The starting design was a 116-residue nanobody that found no well-defined seat on its target, an AcrR family transcriptional regulator from Pseudomonadota. All structures and effects on binding described here were computed, not measured.

The target sequence: MKPRKTPRQARSAATVAAIFEAAIQVLLTDGYHGLTTTRVAARAGVSVGTMYQYFPHRHALLYAVLEDYLEEVIKALQDASDAFSGKPVAQMAEGLSRAYLDAKLRGMPGTRALYVVATELETAPLVDDIVRRAEHIIFRALATVSDATFDDLHKVTYALRVLMVGTVRAVLEGDASPASVATLRSELPLMCKAYLVGASRPRS

The starting nanobody: EVQLVESGGGLVQPGRSLTLSCAASGFTLRGYYVGWYRQAPGKQRELVAAISGRYTAYADSVKGRFTISRDNAKNSIYLQMNSLRPEDTALYYCAALRFGLGLFYWGQGTQVTVSS

The predicted pose of the binder on its target:
């Protein structure tokens, strides 16, 4: 449940959102090495002093943008896990895969820019933490399905995550054309469902 | 309810140290950009320190004296304040921001007074 915002919180939220959007736009226009807090402040329509109040340097800004984006993906997976808890494995497969893909697509074109940030900024600990949390969510989700069990649930969890993450990254980091994205929307849930059914045993 | 609650303020002599704590309830601090701000009487609120993941930032006036840290397991952030000066006297607030959701939470503040 989202908390209600006061007028003060709403103004601060709007300023932060403008800075976040500006950072993505500057990154897309000027690249990783061309991004500065001054350029982001100008794009966001805020003073450099205001920018400093939130982000004293570009690494702090870019890390915050990446972290916030990755946390949205975690939230999408958790929400799908909750929504499909106790459902058949086929529905869980579709739920998790669609939630993951939708979260990645909501972030476009920023998602493409952030693959660059992840390469240039030393982000391995952040990404490792996100991966572990995603696998925990998937593991727990698969443990709840009504019609299947798995002999080695840790292995299945790893494989499903790699399948989803790798497939989506290959498309979005590549050409990301409307046709490629449309194909991904139909085929990713099918791939995940087929794998999970094939890896499972019927319950009871 | 969503809350940030600061503690650890007080009256101290110049040169001494304090540790401020900020505990979050009703939400998880992991993934938030968090910071400590302060406001002296008659002055505007200013950033003191901020942390996002492993990256920290400090106002020039406190560099080398203050250290921000985060403990995700305790859902808390801390401000270690060393070598306190009368100029550090202020009401200290913690804040947490989630940019993609437009969320921005403030605590109620804890008073730090540095005087002989």
């Amino acid at each position: 449940m989202k908390p209600r915002k006061t007028p003060r919180q709403a103004r601060s939220a709007a300023t932060v959102a403008a800075i976040f959007e500006a950072a993505i736009q500057v990154l897309l226009t000027d690249g990783y090495h061309g991004l500065t807090t001054t350029r982001v402040a100008a794009r966001a329509g805020v003073s450099v002093g205001t920018m400093y109040q939130y982000f004293p340097h570009r690494h702090a800004l870019l890390y915050a943008v990446l972290e916030d984006y990755l946390e949205e993906v975690i939230k999408a997976l958790q929400d799908a896990s909750d929504a499909f808890s106790g459902k058949p494995v086929a529905q869980m497969a579709e739920g998790l895969s669609r939630a993951y893909l939708d979260a990645k697509l909501r972030g476009m074109p920023g998602t493409r820019a952030l693959y660059v940030v992840a390469t240039e900024l030393e982000t391995a600990p952040l990404v490792d933490d996100i991966v572990r949390r995603a696998e925990h969510i998937i593991f727990r989700a698969l443990a709840t399905v009504s019609d299947a069990t798995f002999d080695d649930l840790h292995k299945v969890t790893y494989a499903l995550r790699v399948l989803m993450v790798g497939t989506v990254r290959a498309v979005l980091e590549g050409d990301a054309s409307p046709a490629s994205v449309a194909t991904l929307r139909s085929e990713l849930p099918l791939m995940c469902k087929a794998y999970l059914v094939g890896a499972s045993r019927p319950r009871s | 309810e969503v809350q940030l609650v600061e503690s650890g303020g007080g009256l101290v002599q110049p040169g001494r140290s304090l540790t401020l704590s900020c505990a979050a309830s009703g939400f998880t601090l992991r993934g938030y950009y968090v910071g400590w701000y302060r406001q002296a009487p008659g002055k505007q609120r200013e950033l003191v320190a901020a942390i996002s993941g492993r990256y920290t930032a400090y106002a020039d006036s406190v560099k080398g004296r203050f250290t921000i840290s985060r403990d995700n397991a305790k859902n808390s952030i801390y401000l270690q304040m060393n070598s306190l000066r009368p100029e550090d006297t202020a009401l200290y607030y913690c804040a947490a921001l989630r940019f993609g959701l437009g969320l921005f939470y403030w605590g109620q503040g804890t008073q730090v007074t540095v005087s002989s």

Residues are numbered sequentially along each chain, not by an antibody scheme. Each mutant was made from, and compared with, the best design up to that point, called the reference.

Valine in place of the binder's Tyr33, in CDR1, was predicted to reduce affinity for the target. A large aromatic side chain gave way to a short, branched one, but neither design was placed reliably enough to tie the loss to a contact.

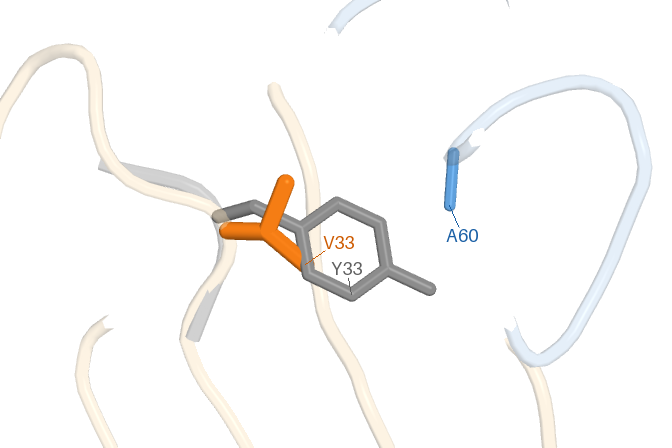
Valine in place of Tyr33 near target Ala60, with the old side chain overlaid in gray, the new one in orange and the target in blue. In every panel, a dashed line is a polar contact in that particular model; the text goes by what most predictions agree on, which may be fewer bonds.

According to the prediction, methionine in place of Tyr33 made the binder worse at holding the target. The pose remained uncertain, although the result suggested that a longer, flexible hydrophobic chain was no substitute for the phenol ring either.

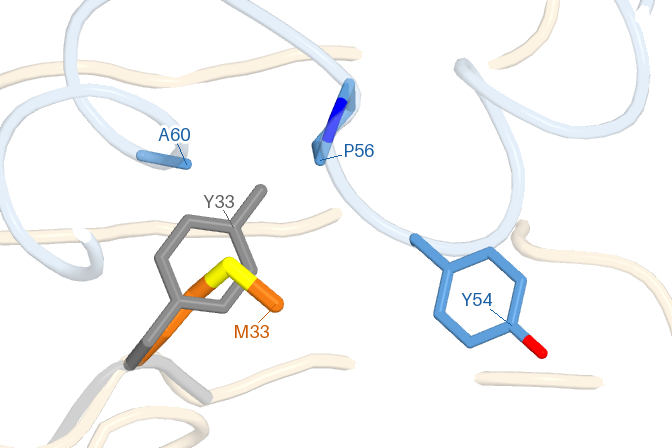
Methionine in place of Tyr33, overlaid near target Tyr54, Pro56 and Ala60.

With tyrosine in place of Gly31, also in CDR1, modelled binding was impaired. The change added bulk and restricted the backbone, but without a dependable pose there was no telling whether either mattered.

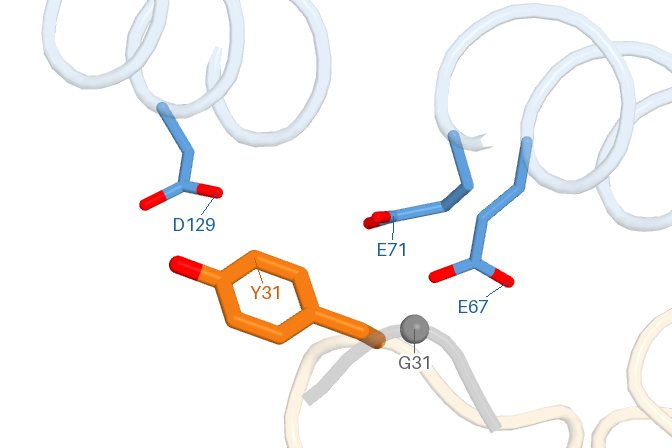
Tyrosine in place of Gly31, with target Glu67, Glu71 and Asp129.

Alanine in place of Phe99, in CDR3, was predicted to enhance affinity. The nanobody now took up a definite position, with the methyl group of Ala99 against target Phe20 and its backbone hydrogen-bonded to target Asp68. Probably the phenyl ring had been too large to let the loop come this close to the target's helices. This mutant became the reference.

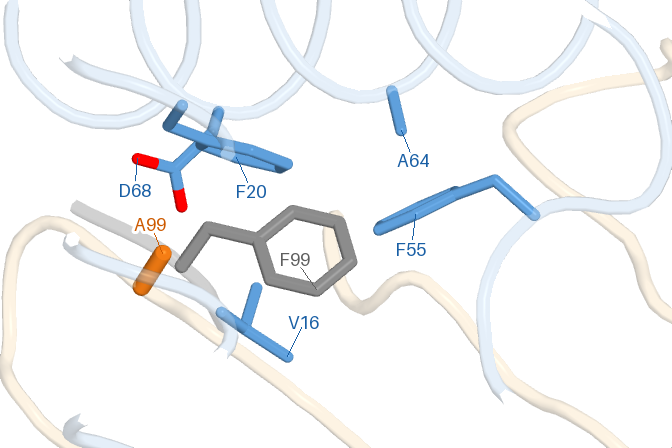
Alanine in place of Phe99, with target Val16, Phe20, Phe55, Ala64 and Asp68.

Arginine in place of Gly53 in CDR2, together with methionine in place of Leu97 in CDR3, weakened the binder's predicted hold. In the reference, the backbone of Gly53 had hydrogen-bonded to target Glu67, and Leu97 had rested on target Val16. The mutant could not be placed with any certainty. Either longer side chain might have crowded the interface, but their effects could not be separated.

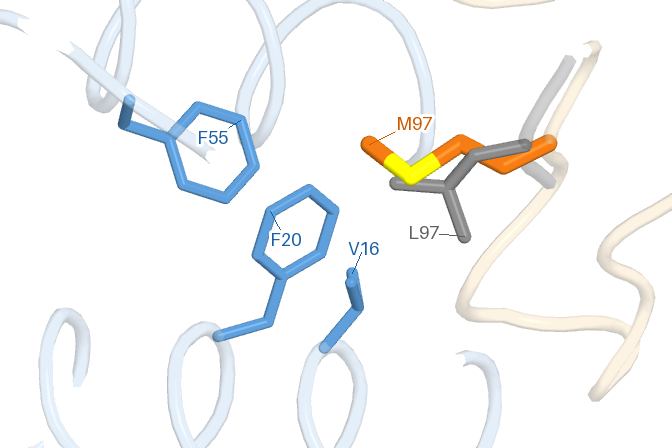
Methionine in place of Leu97, with target Val16, Phe20 and Phe55.

The binder next received asparagine in place of Tyr33, and computed binding suffered. In the reference, the tyrosine could now be seen hydrogen-bonding to the backbone of target Tyr54 while lying against target Phe55 and Ala64. With asparagine, that defined pose disappeared. An amide can form hydrogen bonds, but it presumably lacked both the reach and the broad packing face of tyrosine.

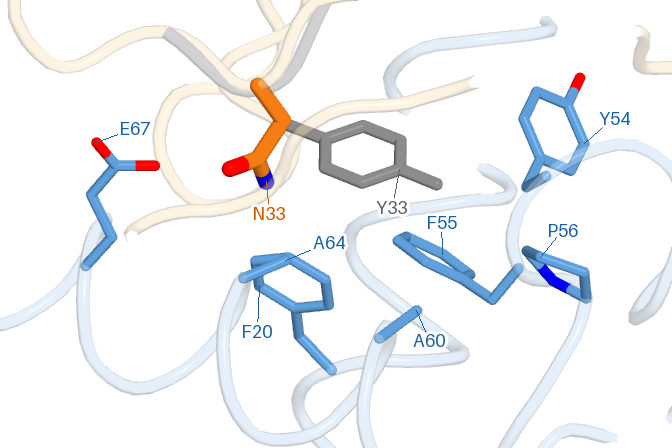
Asparagine in place of Tyr33, overlaid on the reference pose beside target Tyr54, Phe55 and Ala64.

Histidine in place of Ser52 in CDR2, with arginine in place of Phe104 in CDR3, was predicted to reduce affinity sharply. Ser52 had sat against target Tyr63 and hydrogen-bonded to target Glu67, while Phe104 had covered target Ser12, Ala13, Val16 and Tyr54. No reliable pose survived. A ring in the serine's small space and a charge on that largely nonpolar patch were both plausible causes.

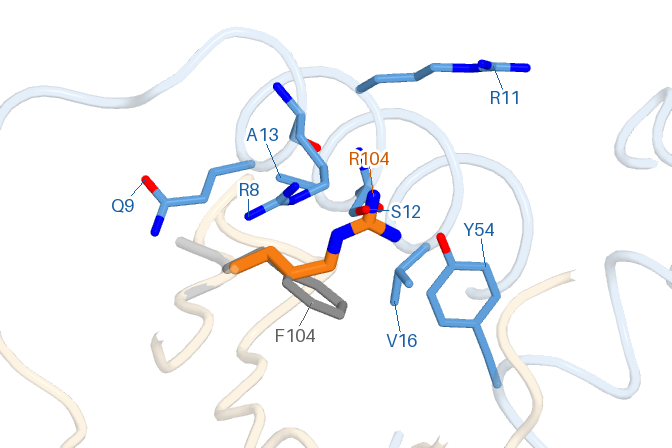
Arginine in place of Phe104, overlaid on the reference pose beside target Ser12, Ala13, Val16 and Tyr54.

In the prediction, isoleucine in place of Tyr33 left the binder less able to hold the target. Its placement became uncertain, and an aliphatic side chain could not have kept the hydrogen bond to the backbone of target Tyr54. Taken with valine, methionine and asparagine, this suggested that the site favored a flat ring and a polar tip in the same residue.

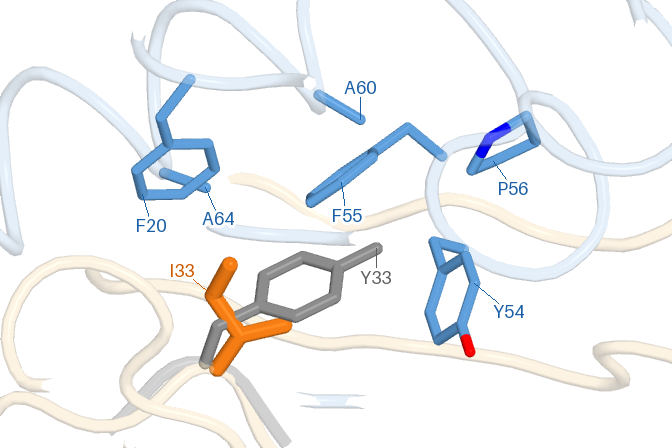
Isoleucine in place of Tyr33, overlaid on the reference pose beside target Tyr54, Phe55 and Ala64.

Putting isoleucine in place of Leu101, in CDR3, had essentially no net effect on modelled binding. Leucine had leaned on target Lys75, whereas isoleucine only grazed target Glu72, so the lysine contact seemed to be worth little. The reference kept its leucine.

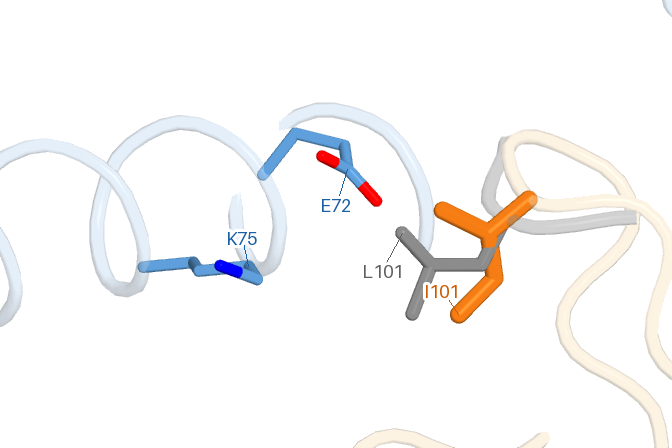
Isoleucine in place of Leu101, with target Glu72 and Lys75.

Lysine in place of Arg98, in CDR3, was predicted to lower affinity greatly. The arginine had formed salt bridges with target Asp68 and Glu72, a helical turn apart, and the mutant had no settled pose despite keeping the charge. The likely difference was geometry: a broad guanidinium group can span neighboring carboxylates more readily than lysine's single amino group.

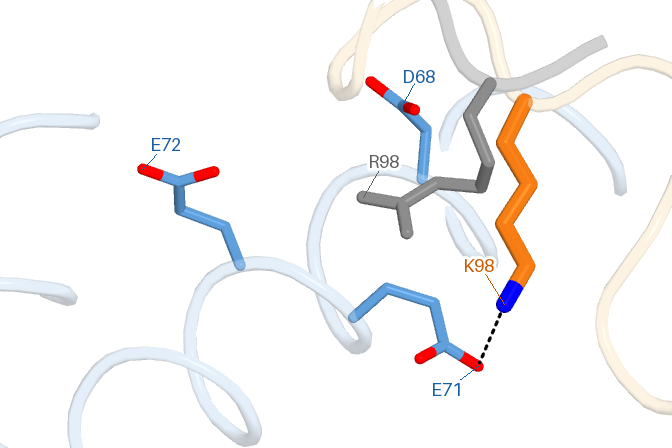
Lysine in place of Arg98, with target Asp68, Glu71 and Glu72.

According to the prediction, alanine in place of Leu103, in CDR3, made the binder far better at holding the target. Leucine had only brushed target Lys5 and Ala13, and alanine kept just the light touch on Lys5. Over in CDR2, the binder's Arg54 gained a salt bridge with target Glu122. Removing underused bulk may have let the whole domain settle differently, though the local contacts did not explain so large a gain. This mutant, carrying Ala99 and Ala103, became the reference.

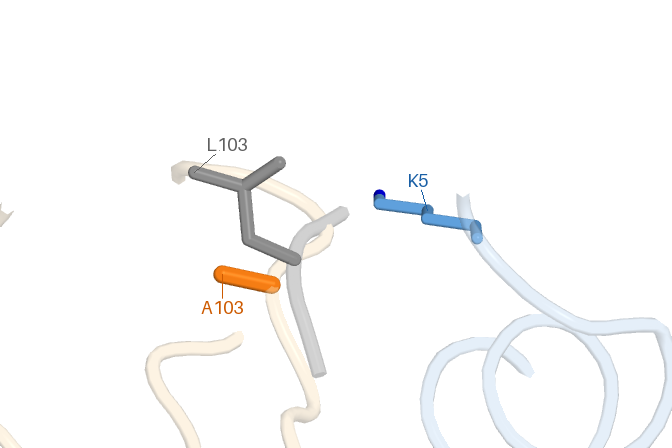
Alanine in place of Leu103, with target Lys5.

With phenylalanine in place of Tyr105, in CDR3, computed binding was impaired. Both rings made only glancing contact with target Gln9. Elsewhere, the binder's Ser52 gave up its hydrogen bonds to the backbone of target Ala60 and Ala64, and both it and Gly53 bonded to target Glu67. Losing the hydroxyl may have shifted the binder's seating, but nothing at position 105 showed why.

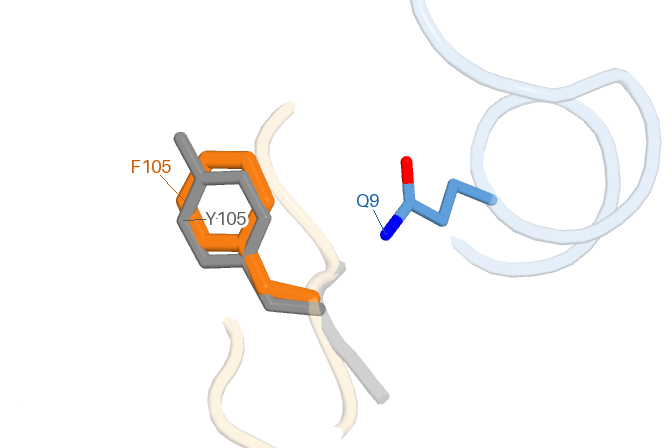
Phenylalanine in place of Tyr105, with target Gln9.

Serines in place of both Leu97 and Gly100, in CDR3, were predicted to enhance affinity greatly. Ser100 kept the glycine's backbone hydrogen bond to target Asp68, added side-chain hydrogen bonds to target Asp68 and Glu72, and lay against the latter. Ser97 scarcely reached target Val16, where leucine had packed. In the binder's framework, Arg45 and Trp106 came against target Arg8, and the Trp106 backbone bonded to target Gln9, while Tyr37 lost its packing on target Gln53. A hydroxyl donating to the acidic pair was an attractive explanation, but neither serine was tested alone. Both passed into the new reference.

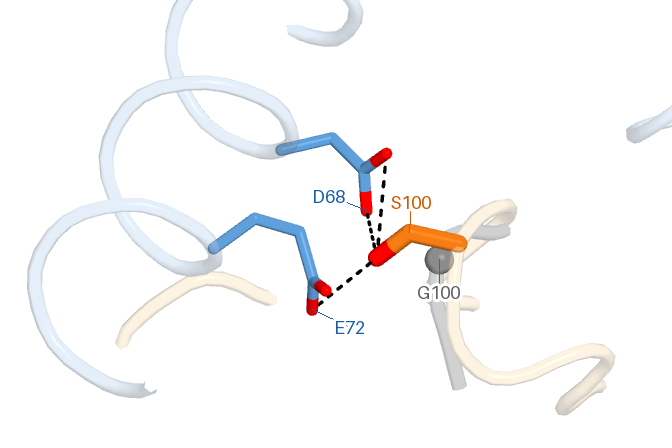
Serine in place of Gly100, with target Asp68 and Glu72.

Threonine in place of Tyr105 made the binder's predicted hold much weaker. The faint contact with target Gln9 vanished. Although some contacts formed elsewhere, the binder lost the packing of Arg45 on target Arg8 and of Phe104 on target Ser12, along with the backbone bond from Ala99 to target Asp68. Since phenylalanine had cost less, both ring and hydroxyl may have helped support the conformation of CDR3.

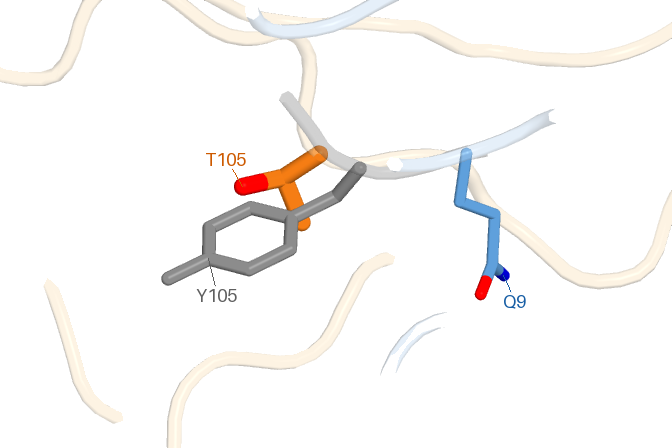
Threonine in place of Tyr105, with target Gln9.

The binder then received alanine in place of Thr56 in CDR2 and proline in place of Ala99, and modelled binding stayed about the same. Position 56 lost a marginal contact with target His57. Proline lacked alanine's backbone hydrogen bond to target Asp68, but nestled against target Val16 and Ala17 as well as Phe20. Extra packing may have offset the missing bond, although the paired change left that uncertain. Neither was carried forward.

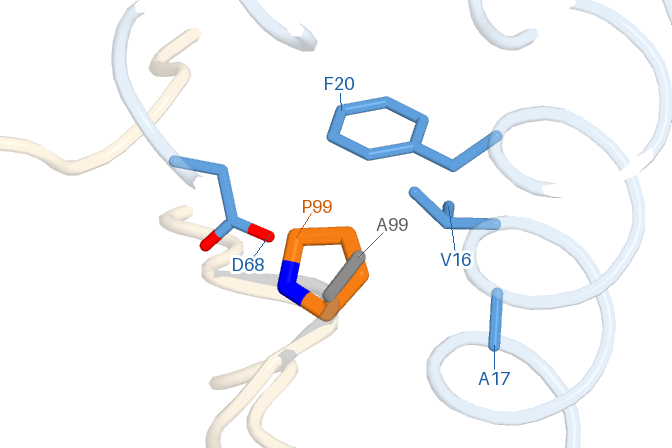
Proline in place of Ala99, with target Val16, Ala17, Phe20 and Asp68.

Histidine in place of Ala99 was predicted to reduce affinity severely. Where alanine had fitted against target Phe20 and bonded to target Asp68, histidine left the nanobody without a clear position, as phenylalanine had at the start. The site appeared to admit compact residues and exclude aromatic rings.

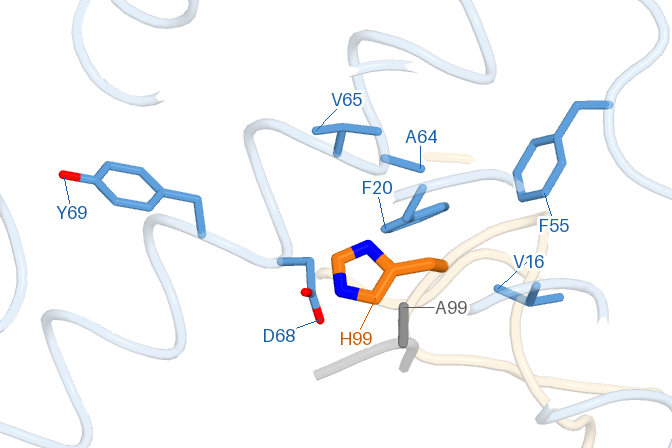
Histidine in place of Ala99, overlaid on the reference pose beside target Val16, Phe20, Phe55 and Asp68.

In the prediction, valine in place of Ser52 made the binder far worse at holding the target. In this reference, serine had hydrogen-bonded to the backbone of target Ala60 and Ala64. Valine lay against target Tyr63 and Ala64 but had no hydroxyl to offer, and the binder's Tyr33 lost its own contact with that alanine. The branched side chain probably both removed a polar anchor and intruded on a neighbor.

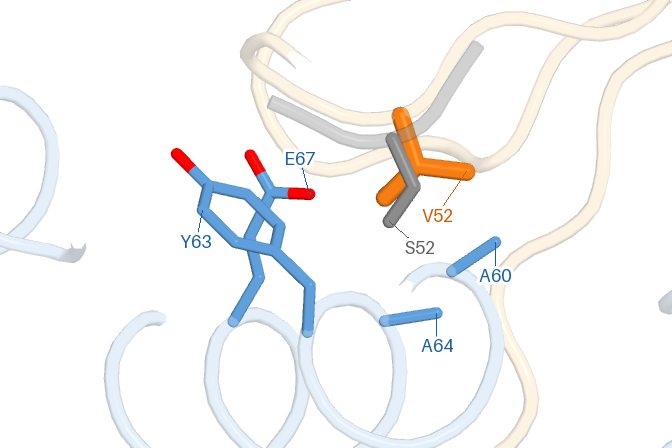
Valine in place of Ser52, with target Ala60, Tyr63, Ala64 and Glu67.

With alanine in place of Tyr55 in CDR2 and glycine in place of Ser97, computed binding was greatly impaired. The tyrosine had spread over target His59, Ala60, Tyr63 and Leu121 and hydrogen-bonded to the backbone of target Glu122; alanine reached only His59 and Tyr63. The binder's Gly97 made no lasting contact, and its Leu47 lost a backbone bond to target Gln53. The missing ring seemed the likelier cause, but a more flexible CDR3 could have contributed.

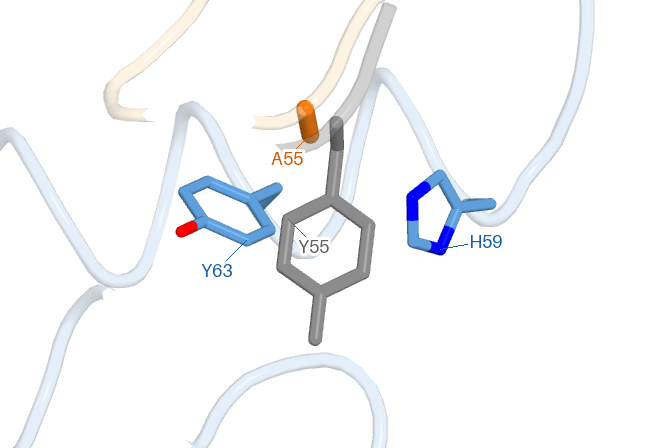
Alanine in place of Tyr55, overlaid near target His59 and Tyr63.

The best design of the series carried Ser97, Ala99, Ser100 and Ala103. It had a confidently modelled interface and was predicted to bind far better than the start.

Its sequence: EVQLVESGGGLVQPGRSLTLSCAASGFTLRGYYVGWYRQAPGKQRELVAAISGRYTAYADSVKGRFTISRDNAKNSIYLQMNSLRPEDTALYYCAASRASLGAFYWGQGTQVTVSS

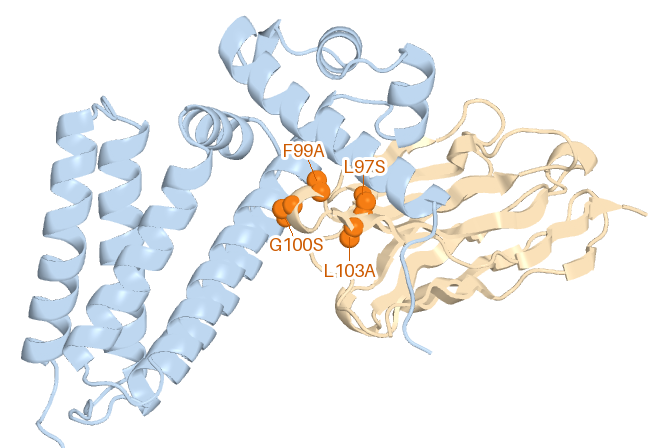
The whole final complex, with the target in pale blue, the binder in pale orange and the side chains that differ from the start as orange spheres.

Taken together, the predictions favored a CDR3 that met target Asp68 and Glu72 with arginine at 98 and a small hydrogen-bond donor at 100, the latter tested only alongside serine at 97. They favored a compact residue at 99 against target Phe20, and alanine over leucine at 103. The binder's Phe104 covered the patch around target Val16, and tyrosine was preferred at 105 despite hardly touching the target.

Outside that loop, the favored binder had Tyr33 and Tyr55, each combining ring packing with a hydrogen bond to the target's backbone, and a small hydroxyl-bearing residue at 52. Its Arg30 and Arg54 paired with target Asp129 and Glu122, and framework residues, including Leu47 and Trp106, extended the interface. The evidence for binder positions 55 and 104 came from contacts and paired changes only. The clearest things to avoid, by these predictions, were an aromatic ring at 99, lysine at 98, valine at 52, and giving up the tyrosine at 33 or 105.